An antibody Fv against a Kingella helix-turn-helix protein

A leucine on one of the target's helices stood out in this site, surrounded by antibody side chains, most of them aromatic. It belonged to a hydrophobic patch bordered by lysines and arginines on a DNA-binding helix-turn-helix protein from Kingella. Nothing here was measured experimentally; structures and binding effects alike were computed.

The target, possibly one domain of the protein: MTTPTPPTPKQPRATKNKTTLSAQQRSAFRNQILRELWQGKLTQGQALKRLRIEMLGLKQAQFAKLVGISLPSLSNVENDRVVSVELINKAFKPFGVALSLVPMRFDEMEAMF

The starting Fv: VH: QVQLQESGPGLVKPSETLSLTCTVSGFDLLFDFVHWVRQAPGKGLEWLGVILNDFYTHYNTPFTSRLTISVDTSKNQFSLKLSSVTAADTAVYYCARELRMVMDHWGQGTLVTVSS VL: EIVLTQSPDFQSVTPKEKVTITCRASQSVDDDLHWYQQKPDQSPKLLIKHASTLQSGIPSRFSGSGSGTDFTLTINSLEAEDAATYYCQQSDFTGNTFGQGTKLEIK

Computed backbone of the complex, before any changes:
């Protein structure tokens, strides 16, 4: 409940902390970016770039070191070039997501759990 | 609103393991980096290592065999363990939050003395 | 591994004067260099981030400049409360991250 709410927000609003996001605000931001990715409003590369910059504040070279891939590989991921699932999963791991196969039918997915 | 506070035993015998805890609030335990830095009496700041949740940990080269940094998200705590201590490990130990590559909030520090 | 070398190690200065402290990196760090102030028996405090950006709440008499390998912290019109040790720091996931410090005393 509390994690996804404020804003941009909040609590924080027209107030003094406009440039620094709280822990709650960053969780809400991550979830918003992931929703936009799942809705097709962002590409994988666009989503990763925003997460890298807005969640961690890292330049590409710094982020590549963090996730253990080369700078050219990270550039390829962020520019939506063809890369392996392994590279995509390494790049998204700090944000708690990975590519996987899921049933296309919801009832089949639900029955598995 | 970000707060960090170190705690630990104050005195540790040589060859034993130094254990410290950093209790935090106002903190994103998943996405904020936490650093450990120490300062021997009368000396400069020495970076020990960094952690980002259970995903990433990196230690300063001289400490790779002796240092463990970890997090317990259920307790809002980060921990440091330094094994096989000697008098050279006597220092004030700090934890600090990193955001956007800078350590913008520091704990008050806790002195650990290694003495027989 | 990046080594940061500060100059001078120690300086005694008169209040109201301008003070310049330098930090030299052994290889380019772009603008990823930061400055901290530490008063006796206190934790370090962030002054300048990313070479030249003043941290919120820090007096405007502090400024930073430089990029690449040569960086400067400047204190215009020194105050008695500025007596402290100053550290530069390079942010990286590998290697040594702090300069050796510059101790500043006020006459």
């Amino acid at each position: 409940m509390t994690t996804p709410t404020p804003p941009t927000p909040k609590q924080p609003r027209a107030t003094k902390n406009k440039t620094t996001l709280s822990a709650q605000q960053r969780s809400a931001f991550r979830n918003q970016i992931l929703r936009e990715l799942w809705q097709g409003k962002l590409t994988q590369g666009q989503a990763l770039k925003r997460l890298r910059i807005e969640m961690l504040g890292l330049k590409q070279a710094q982020f590549a070191k963090l996730v253990g891939i080369s700078l050219p590989s990270l550039s390829n991921v962020e520019n939506d070039r063809v890369v392996s699932v392994e590279l995509i999963n390494k790049a998204f791991k700090p944000f708690g997501v990975a590519l996987s196969l899921v049933p296309m039918r919801f009832d089949e997915m639900e029955a598995m759990f | 609103q970000v707060q960090l506070q170190e705690s630990g035993p104050g005195l540790v015998k040589p060859s034993e393991t130094l254990s410290l805890t950093c209790t935090v609030s106002g903190f994103d335990l998943l996405f904020d980096f936490v650093h450990w830095v120490r300062q021997a009496p009368g000396k400069g700041l020495e970076w020990l290592g960094v952690i980002l949740n259970d995903f990433y940990t990196h230690y300063n080269t001289p400490f790779t065999s002796r240092l463990t940094i970890s997090v317990d998200t259920s307790k809002n705590q980060f921990s440091l363990k330094l094994s096989s201590v000697t008098a050279a490990d006597t220092a004030v130990y700090y934890c600090a939050r990193e955001l956007r590559m800078v350590m913008d909030h520091w704990g008050q520090g806790t002195l650990v003395t290694v003495s027989s | 591994e990046i080594v940061l070398t500060q100059s001078p190690d120690f300086q005694s200065v008169t209040p109201k004067e301008k003070v310049t402290i330098t930090c030299r990196a052994s290889q380019s760090v772009d603008d990823d260099l930061h400055w901290y102030q530490q008063k006796p028996d206190q934790s370090p405090k962030l002054l300048i981030k990313h070479a030249s950006t003043l941290q919120s709440g820090i007096p405007s008499r502090f400024s930073g400049s430089g990029s690449g390998t040569d960086f400067t912290l400047t204190i215009n019109s020194l105050e008695a409360e500025d007596a402290a040790t100053y550290y530069c720091q390079q942010s990286d996931f590998t290697g040594n991250t702090f300069g050796q410090g510059t101790k500043l005393e006020i006459k």

Numbering is sequential along each chain, and antibody residues are marked VH or VL. That leucine, target Leu66, lay against VH Phe33, Leu52, Phe55 and Tyr56. Around the patch, VH Asp32 formed a salt bridge with target Arg26, VL Asp31 and Asp32 with target Lys59, and VL Asp92 with target Lys65. A script chose the substitutions, applying each set to the running best.

The first variant was VH p.Phe31Tyr/p.Asp32Glu. The phenylalanine had rested on target Arg30, Met55 and Phe95, while the aspartate paired with target Arg26. Predicted affinity decreased. The complex could not be modelled reliably, so it was unclear whether the added hydroxyl, the longer acid or both were responsible.

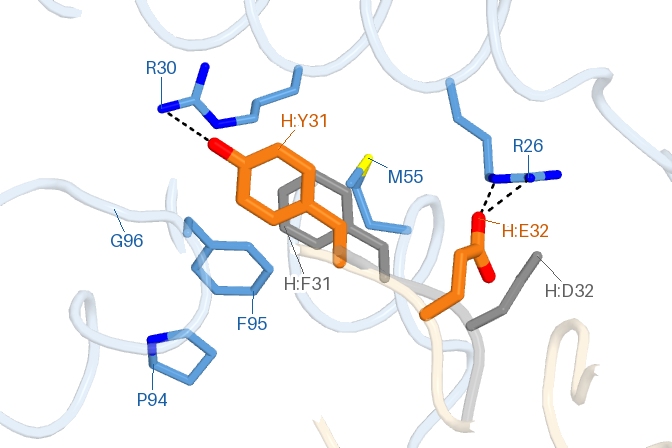
VH p.Phe31Tyr/p.Asp32Glu, with old side chains gray, new ones orange and target residues, including Arg26, Arg30, Met55 and Phe95, blue. Dashes in these pictures mark polar contacts in a single prediction; some don't hold up in repeat predictions, and the text doesn't count them.

VH p.Asp32Val/VL p.Asp92Trp replaced the partners of target Arg26 and Lys65 with hydrophobic residues. This decreased predicted affinity, and no dependable binding geometry emerged. Leaving those positive charges unpaired was a plausible cause.

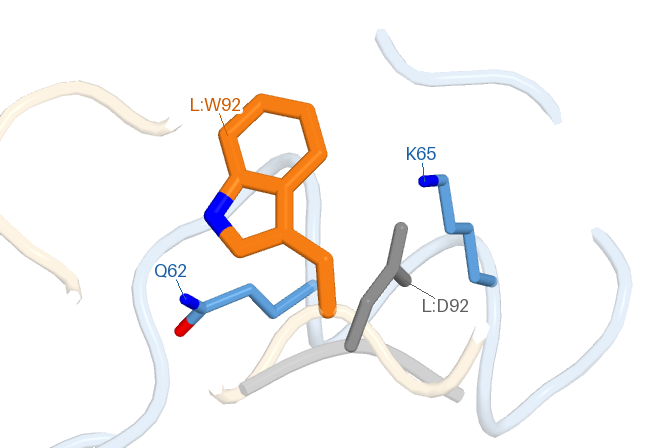
VL p.Asp92Trp overlaid on the earlier pose, near target Gln62 and Lys65.

Next came VH p.Phe55Trp/VL p.Asp92Glu/VL p.Phe93Val. VH Phe55 had covered target Leu66, Val67, Lys93 and Pro94, VL Asp92 had paired with target Lys65, and VL Phe93 had met target Leu58 and Gln62. Predicted affinity decreased. With the Fv's placement uncertain, no single substitution could be blamed.

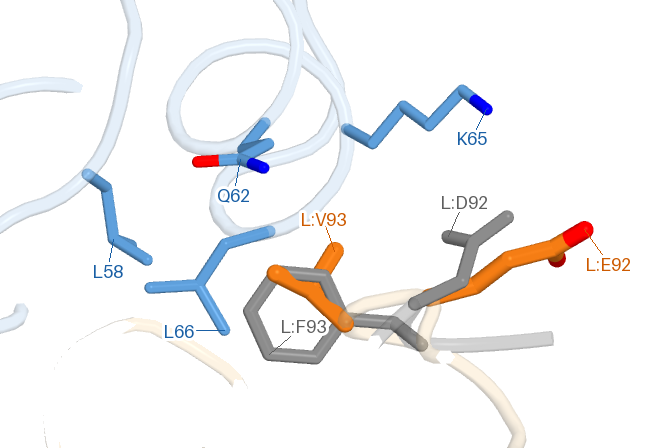
VL p.Asp92Glu/p.Phe93Val beside target Leu58, Gln62, Lys65 and Leu66.

VH p.Phe55Val changed only the CDR-H2 ring spanning target Leu66 and Pro94. The result was a decrease in predicted affinity. The new contacts could not be assigned, but a short, branched valine probably could not cover the same surface.

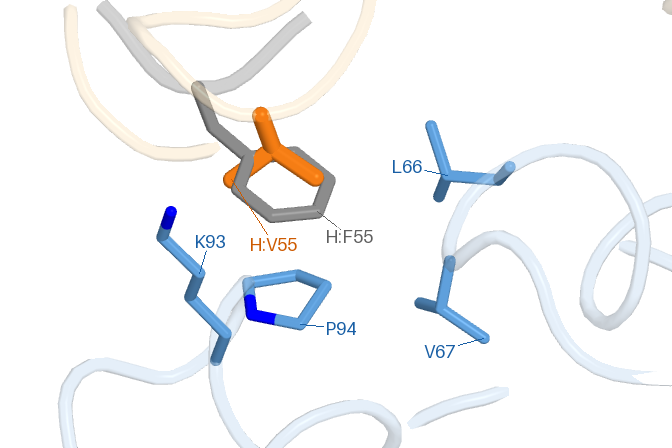
VH p.Phe55Val with target Leu66, Val67, Lys93 and Pro94.

In VH p.Asp28Ser/VL p.Ser91Ile/VL p.Asn96Val, only the aspartate had touched the target steadily, at Ala23 and Arg26. Predicted affinity decreased here too, without a trustworthy model of the complex. Either trimming that contact or disturbing CDR-L3 with branched hydrophobic residues might have contributed.

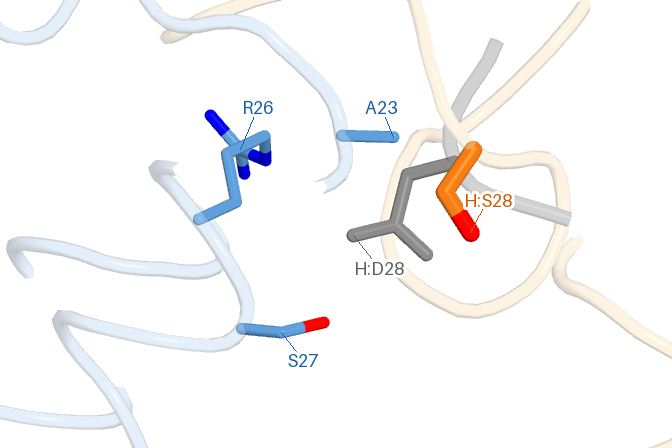
VH p.Asp28Ser near target Ala23, Arg26 and Ser27.

VH p.Asp28Asn/p.Phe31Met neutralized the aspartate beside target Ala23 and Arg26 and put a flexible chain in place of the ring on target Arg30, Met55 and Phe95. The pair decreased predicted affinity and left the binding mode unresolved. Losing a charge near arginine, or a flat packing surface, could have mattered.

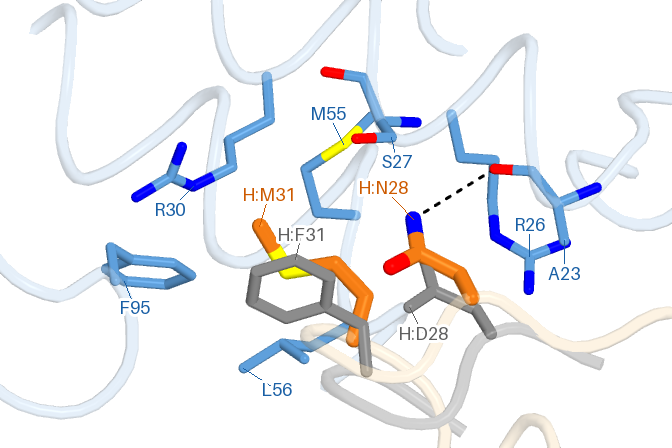
VH p.Asp28Asn/p.Phe31Met facing target Ala23, Arg26, Arg30, Met55 and Phe95.

VH p.Asp32Ala/VH p.Met101Gly/VL p.Asp32Gln altered the partner of target Arg26, the methionine on target Leu58 and Gln62, and the acid that engaged target Lys59 and Gln62. Predicted affinity decreased, so the starting design remained the running best. No convincing arrangement was found, perhaps because charge pairing and packing had been removed together.

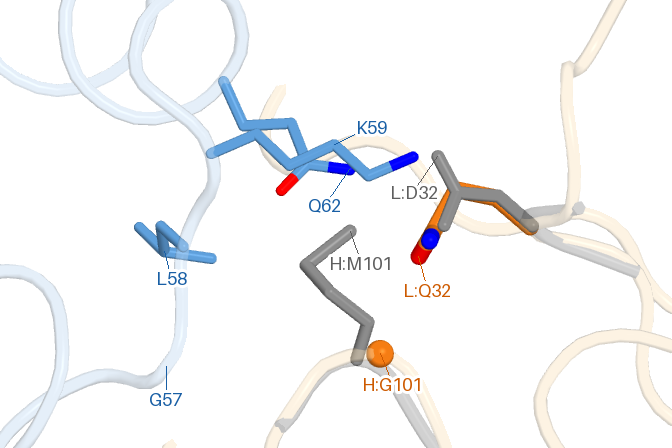
VH p.Met101Gly/VL p.Asp32Gln overlaid on the earlier pose, with target Gly57, Leu58, Lys59 and Gln62.

VH p.Phe55Tyr/p.His58Phe added a hydroxyl to the ring on target Leu66, Val67, Lys93 and Pro94, and replaced a histidine that had no lasting contact. Predicted affinity increased, and this became the running best. VH Phe58 now reached target Leu66, VH Tyr55 kept only target Lys93, and the unchanged VH Tyr56 picked up target Val67, Lys93 and Pro94. The CDR-H2 rings seemed to share the patch more effectively, although neither substitution was tested alone.

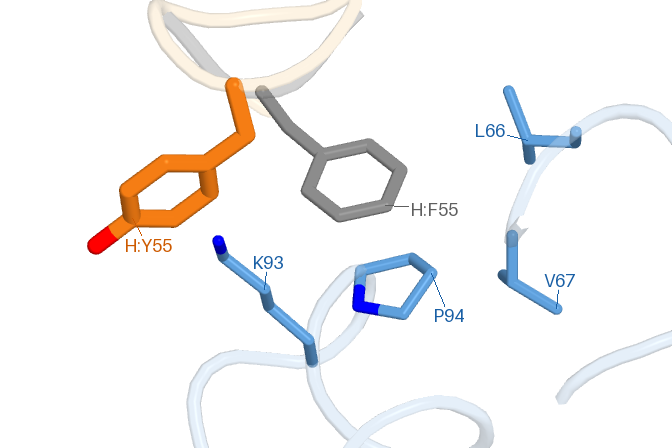
VH p.Phe55Tyr beside target Leu66, Val67, Lys93 and Pro94.

On that background, VH p.Phe31Tyr/p.Phe58His restored histidine in place of the ring on target Leu66. It also changed VH Phe31, which lay on target Arg30, Met55 and Phe95 and hydrogen-bonded through its backbone to target Arg26. Predicted affinity decreased sharply, and the pose became uncertain. That fitted a useful role for VH Phe58, but VH Tyr31 had also appeared in an earlier losing variant.

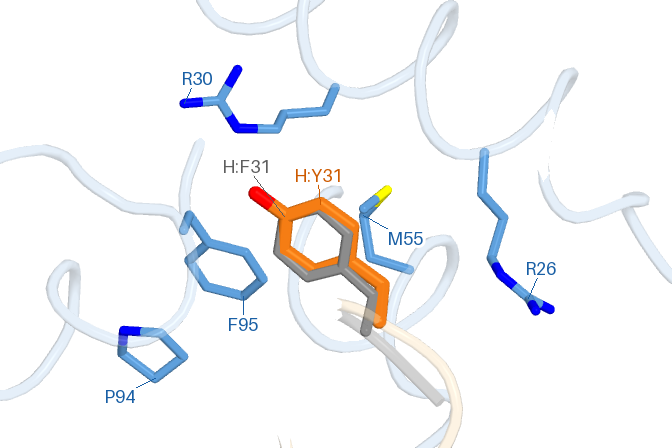
VH p.Phe31Tyr among target Arg26, Arg30, Met55, Pro94 and Phe95.

VH p.Tyr55Lys/VL p.Asp30Gly replaced the ring against target Lys93 and an aspartate that only grazed target Lys59. A large decrease in predicted affinity followed. There was no reliable structure to inspect, but both substitutions made the antibody more positive near target lysines, which was probably unfavorable.

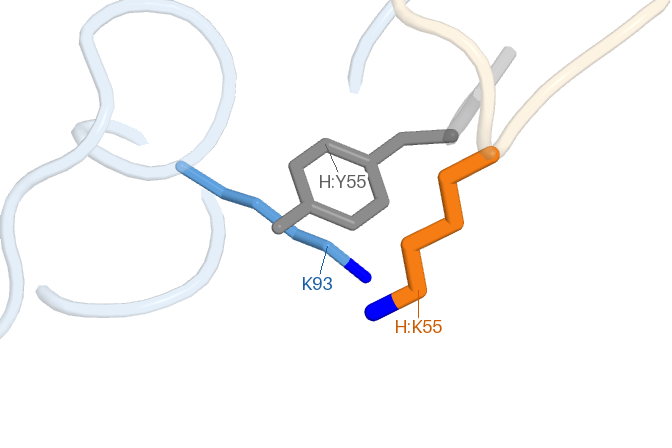
VH p.Tyr55Lys overlaid on the earlier pose, next to target Lys93.

VH p.Phe31Trp/VL p.Thr94Ser enlarged the residue contacting target Arg26, Arg30, Met55 and Phe95, and trimmed a threonine with no stable contact. Predicted affinity decreased. The tryptophan lay against target Arg26, Arg30 and Met55 but lacked the Phe95 contact and the backbone hydrogen bond, while the serine remained unengaged. Those losses may have outweighed a new hydrogen bond from VH Arg100 to the backbone of target Glu54.

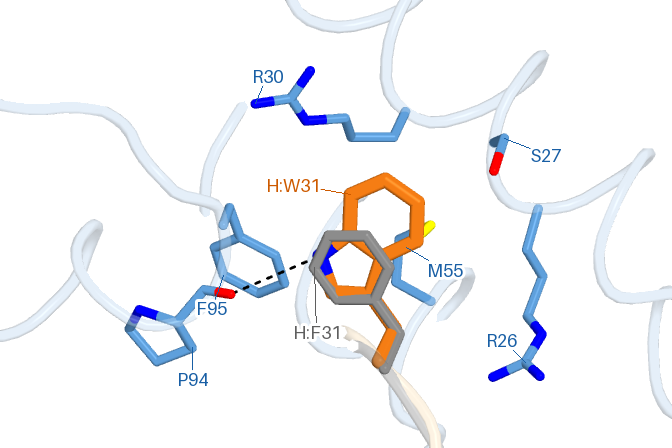
VH p.Phe31Trp with target Arg26, Arg30, Met55 and Phe95.

VH p.Phe31Trp/VH p.Asn53Gln/VL p.Phe93Val combined the same ring enlargement with changes to an asparagine that brushed target Pro94 and a phenylalanine on target Leu58, Gln62 and Leu66. Predicted affinity increased, and all three were carried forward. The tryptophan now reached target Pro94 and Phe95 as well as Arg26, Arg30 and Met55. The glutamine, one methylene longer than asparagine, leaned on target Pro94 and hydrogen-bonded to its backbone. VL Val93 kept target Gln62 and Leu66, while VH Tyr56 let go of target Val67 and Lys93. A better fit around target Pro94 was a reasonable explanation, but the credit could not be divided, and both the tryptophan and the valine had appeared in losing combinations.

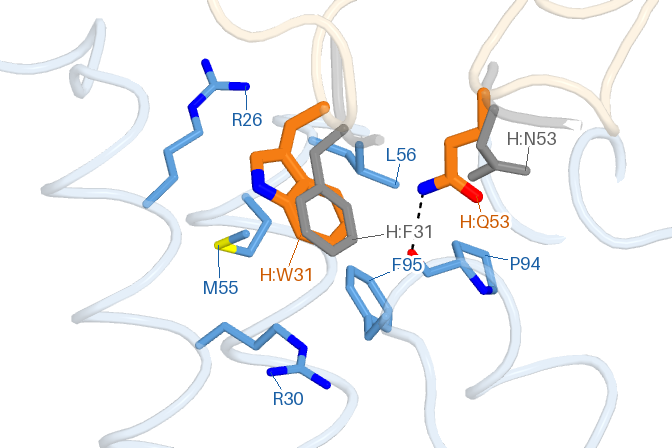
VH p.Phe31Trp/p.Asn53Gln with target Arg26, Arg30, Met55, Pro94 and Phe95.

VH p.Tyr56Phe/VL p.Val93Trp removed the hydroxyl from the ring on target Leu66 and Pro94 and enlarged the valine on target Gln62 and Leu66. Together they decreased predicted affinity. VH Phe56 added target Lys93, and the tryptophan kept the valine's partners. Packing against target Lys65 passed from VL Asp92 to VH Phe58, and VL Asp32 settled against target Lys59. These shifts did not clearly explain the loss.

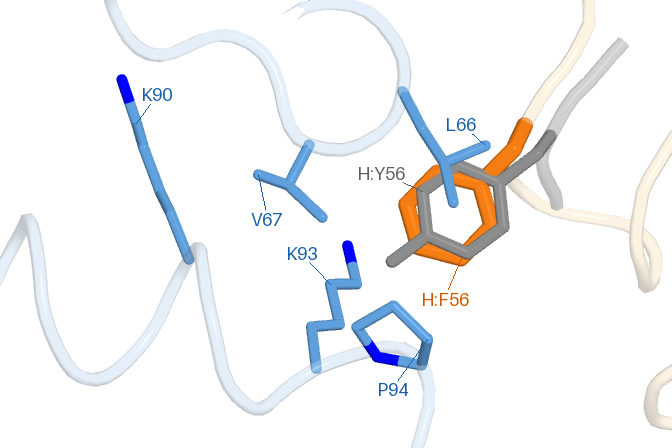
VH p.Tyr56Phe near target Leu66, Val67, Lys90, Lys93 and Pro94.

VH p.Asp28Gln changed a CDR-H1 residue that by then touched only target Ala23. Predicted affinity decreased. The glutamine preserved that contact and even hydrogen-bonded to target Ser27, while VH Tyr56 regained target Lys93. Negative charge near this basic surface may have been worth more than the hydrogen bond, consistent with the losing variants that carried serine or asparagine here.

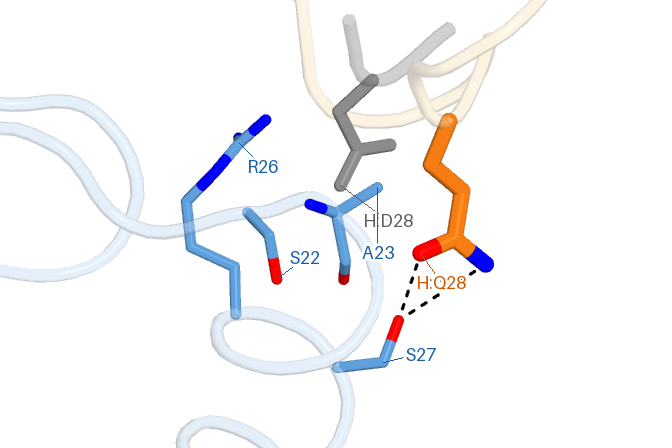
VH p.Asp28Gln beside target Ser22, Ala23, Arg26 and Ser27.

VH p.Glu98Asn replaced a CDR-H3 glutamate that made no persistent contact with the target. On its own it increased predicted affinity, giving a new running best. The asparagine made no steady contact either, so the contacts offered no explanation. An indirect effect on the loop's conformation was one possibility.

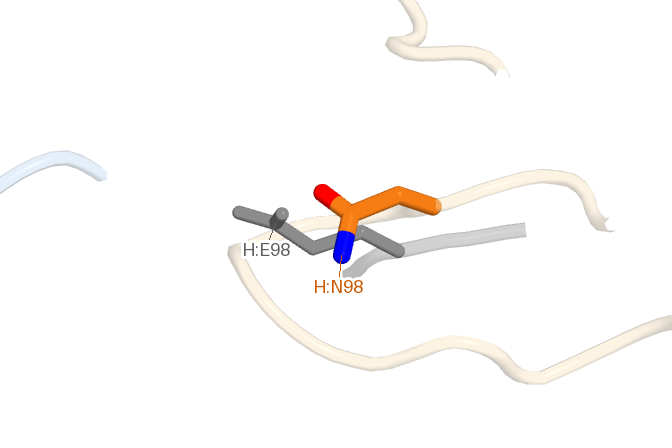
VH p.Glu98Asn, with no target residue close enough to be drawn.

VH p.Leu52Phe/VH p.Tyr55Glu/VL p.Thr94Ser changed residues lying on target Leu66, on Lys93 and just within reach of Lys65, respectively. Predicted affinity was essentially unchanged, and the running best was retained. The phenylalanine touched target Leu56 as well as Leu66, the glutamate lay along target Lys93 and formed a salt bridge with it, and the serine met target Lys65. An acid thus seemed tolerable at VH position 55, although gains and losses among the substitutions could have cancelled.

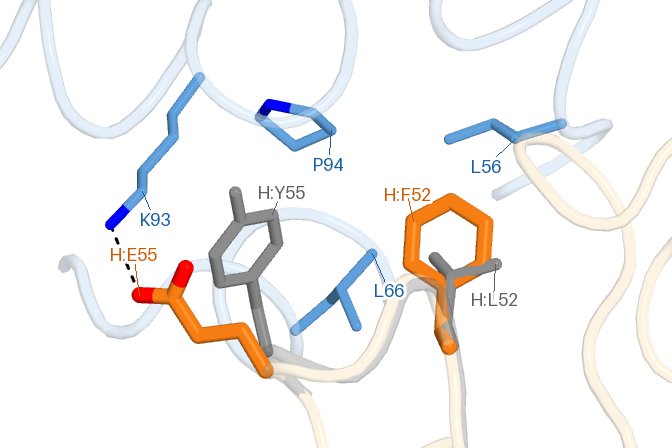
VH p.Leu52Phe/p.Tyr55Glu with target Leu56, Leu66, Lys93 and Pro94.

VH p.Asp32Ala/VH p.Met101Arg/VL p.Asp92Met replaced the acids paired with target Arg26 and Lys65, along with the methionine on target Leu58 and Gln62. Predicted affinity decreased steeply, and the Fv could not be placed with confidence. Removing acids while adding an arginine probably suited this positively charged site poorly.

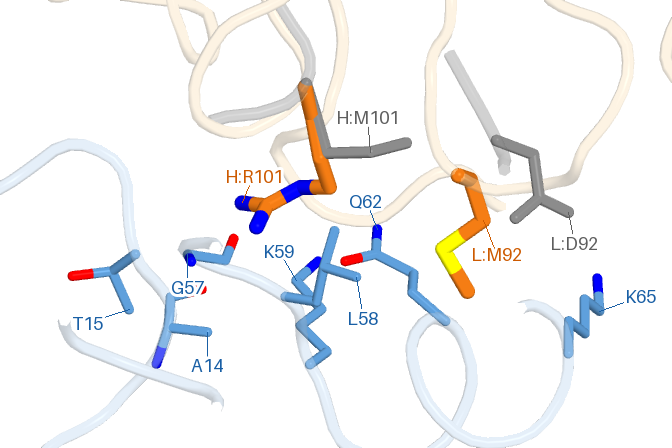
VH p.Met101Arg/VL p.Asp92Met overlaid on the earlier pose, near target Leu58, Lys59, Gln62 and Lys65.

VH p.Asp32Tyr/VL p.Asp31Met/VL p.His50Gly changed the partner of target Arg26, an aspartate then bridging target Lys16 and Lys59, and a histidine without a regular contact. The decrease in predicted affinity was large. The new geometry was too uncertain to interpret, though lost salt bridges were again a likely cause.

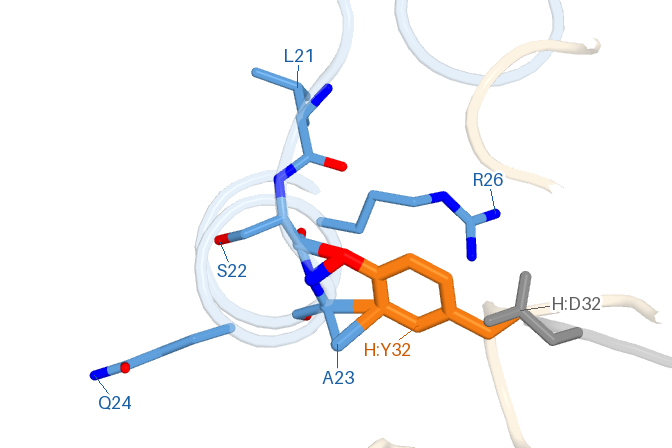
VH p.Asp32Tyr near target Leu21, Ser22, Ala23, Gln24 and Arg26.

The overall best design carried VH p.Phe31Trp/p.Asn53Gln/p.Phe55Tyr/p.His58Phe/p.Glu98Asn and VL p.Phe93Val. Its predicted affinity had increased greatly over the start, and its interface was modelled with moderate confidence.

The final Fv: VH: QVQLQESGPGLVKPSETLSLTCTVSGFDLLWDFVHWVRQAPGKGLEWLGVILQDYYTFYNTPFTSRLTISVDTSKNQFSLKLSSVTAADTAVYYCARNLRMVMDHWGQGTLVTVSS VL: EIVLTQSPDFQSVTPKEKVTITCRASQSVDDDLHWYQQKPDQSPKLLIKHASTLQSGIPSRFSGSGSGTDFTLTINSLEAEDAATYYCQQSDVTGNTFGQGTKLEIK

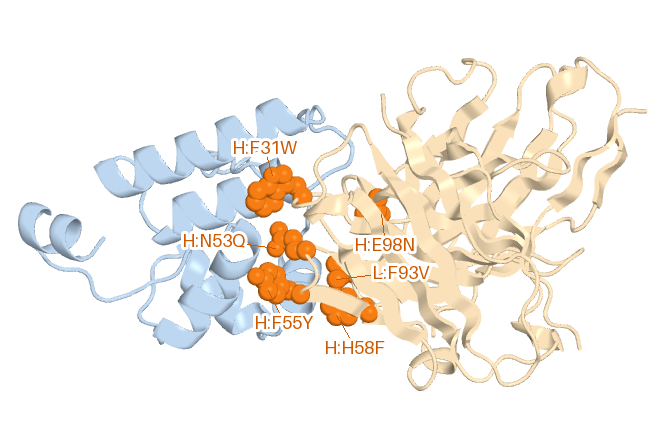
The whole final complex, with the target pale blue, the Fv pale orange and side chains that differ from the start as orange spheres.

Taken together, the predictions favored a hydrophobic center with an acidic rim. Target Leu66 was covered by VH Phe33, Leu52, Tyr56 and Phe58 and by VL Val93, while VH Met101 lay on target Leu58 and Gln62. At VH position 31, a large aromatic against target Arg30, Met55 and Phe95 did well, though tryptophan was favored only alongside VL Val93 and VH Gln53, whose amide reached the backbone of target Pro94. VH position 55, facing target Lys93, accommodated tyrosine or, in one combination, glutamate, whereas variants with valine, tryptophan or lysine there fared worse. Away from direct contact, asparagine was preferred to glutamate at VH position 98.

At the rim, the predictions favored keeping VH Asp32 for target Arg26, VL Asp31 for target Lys16 and Lys59, VL Asp32 for target Lys59 and Gln62, VL Asp92 for target Lys65, and VH Asp28 beside target Ala23. Every variant that replaced one of these aspartates, even with glutamate, decreased predicted affinity, although only VH Asp28 was tested alone. The changes to avoid, by these predictions, were trading those acids for neutral or hydrophobic side chains and placing lysine or arginine opposite the target's own positive charges.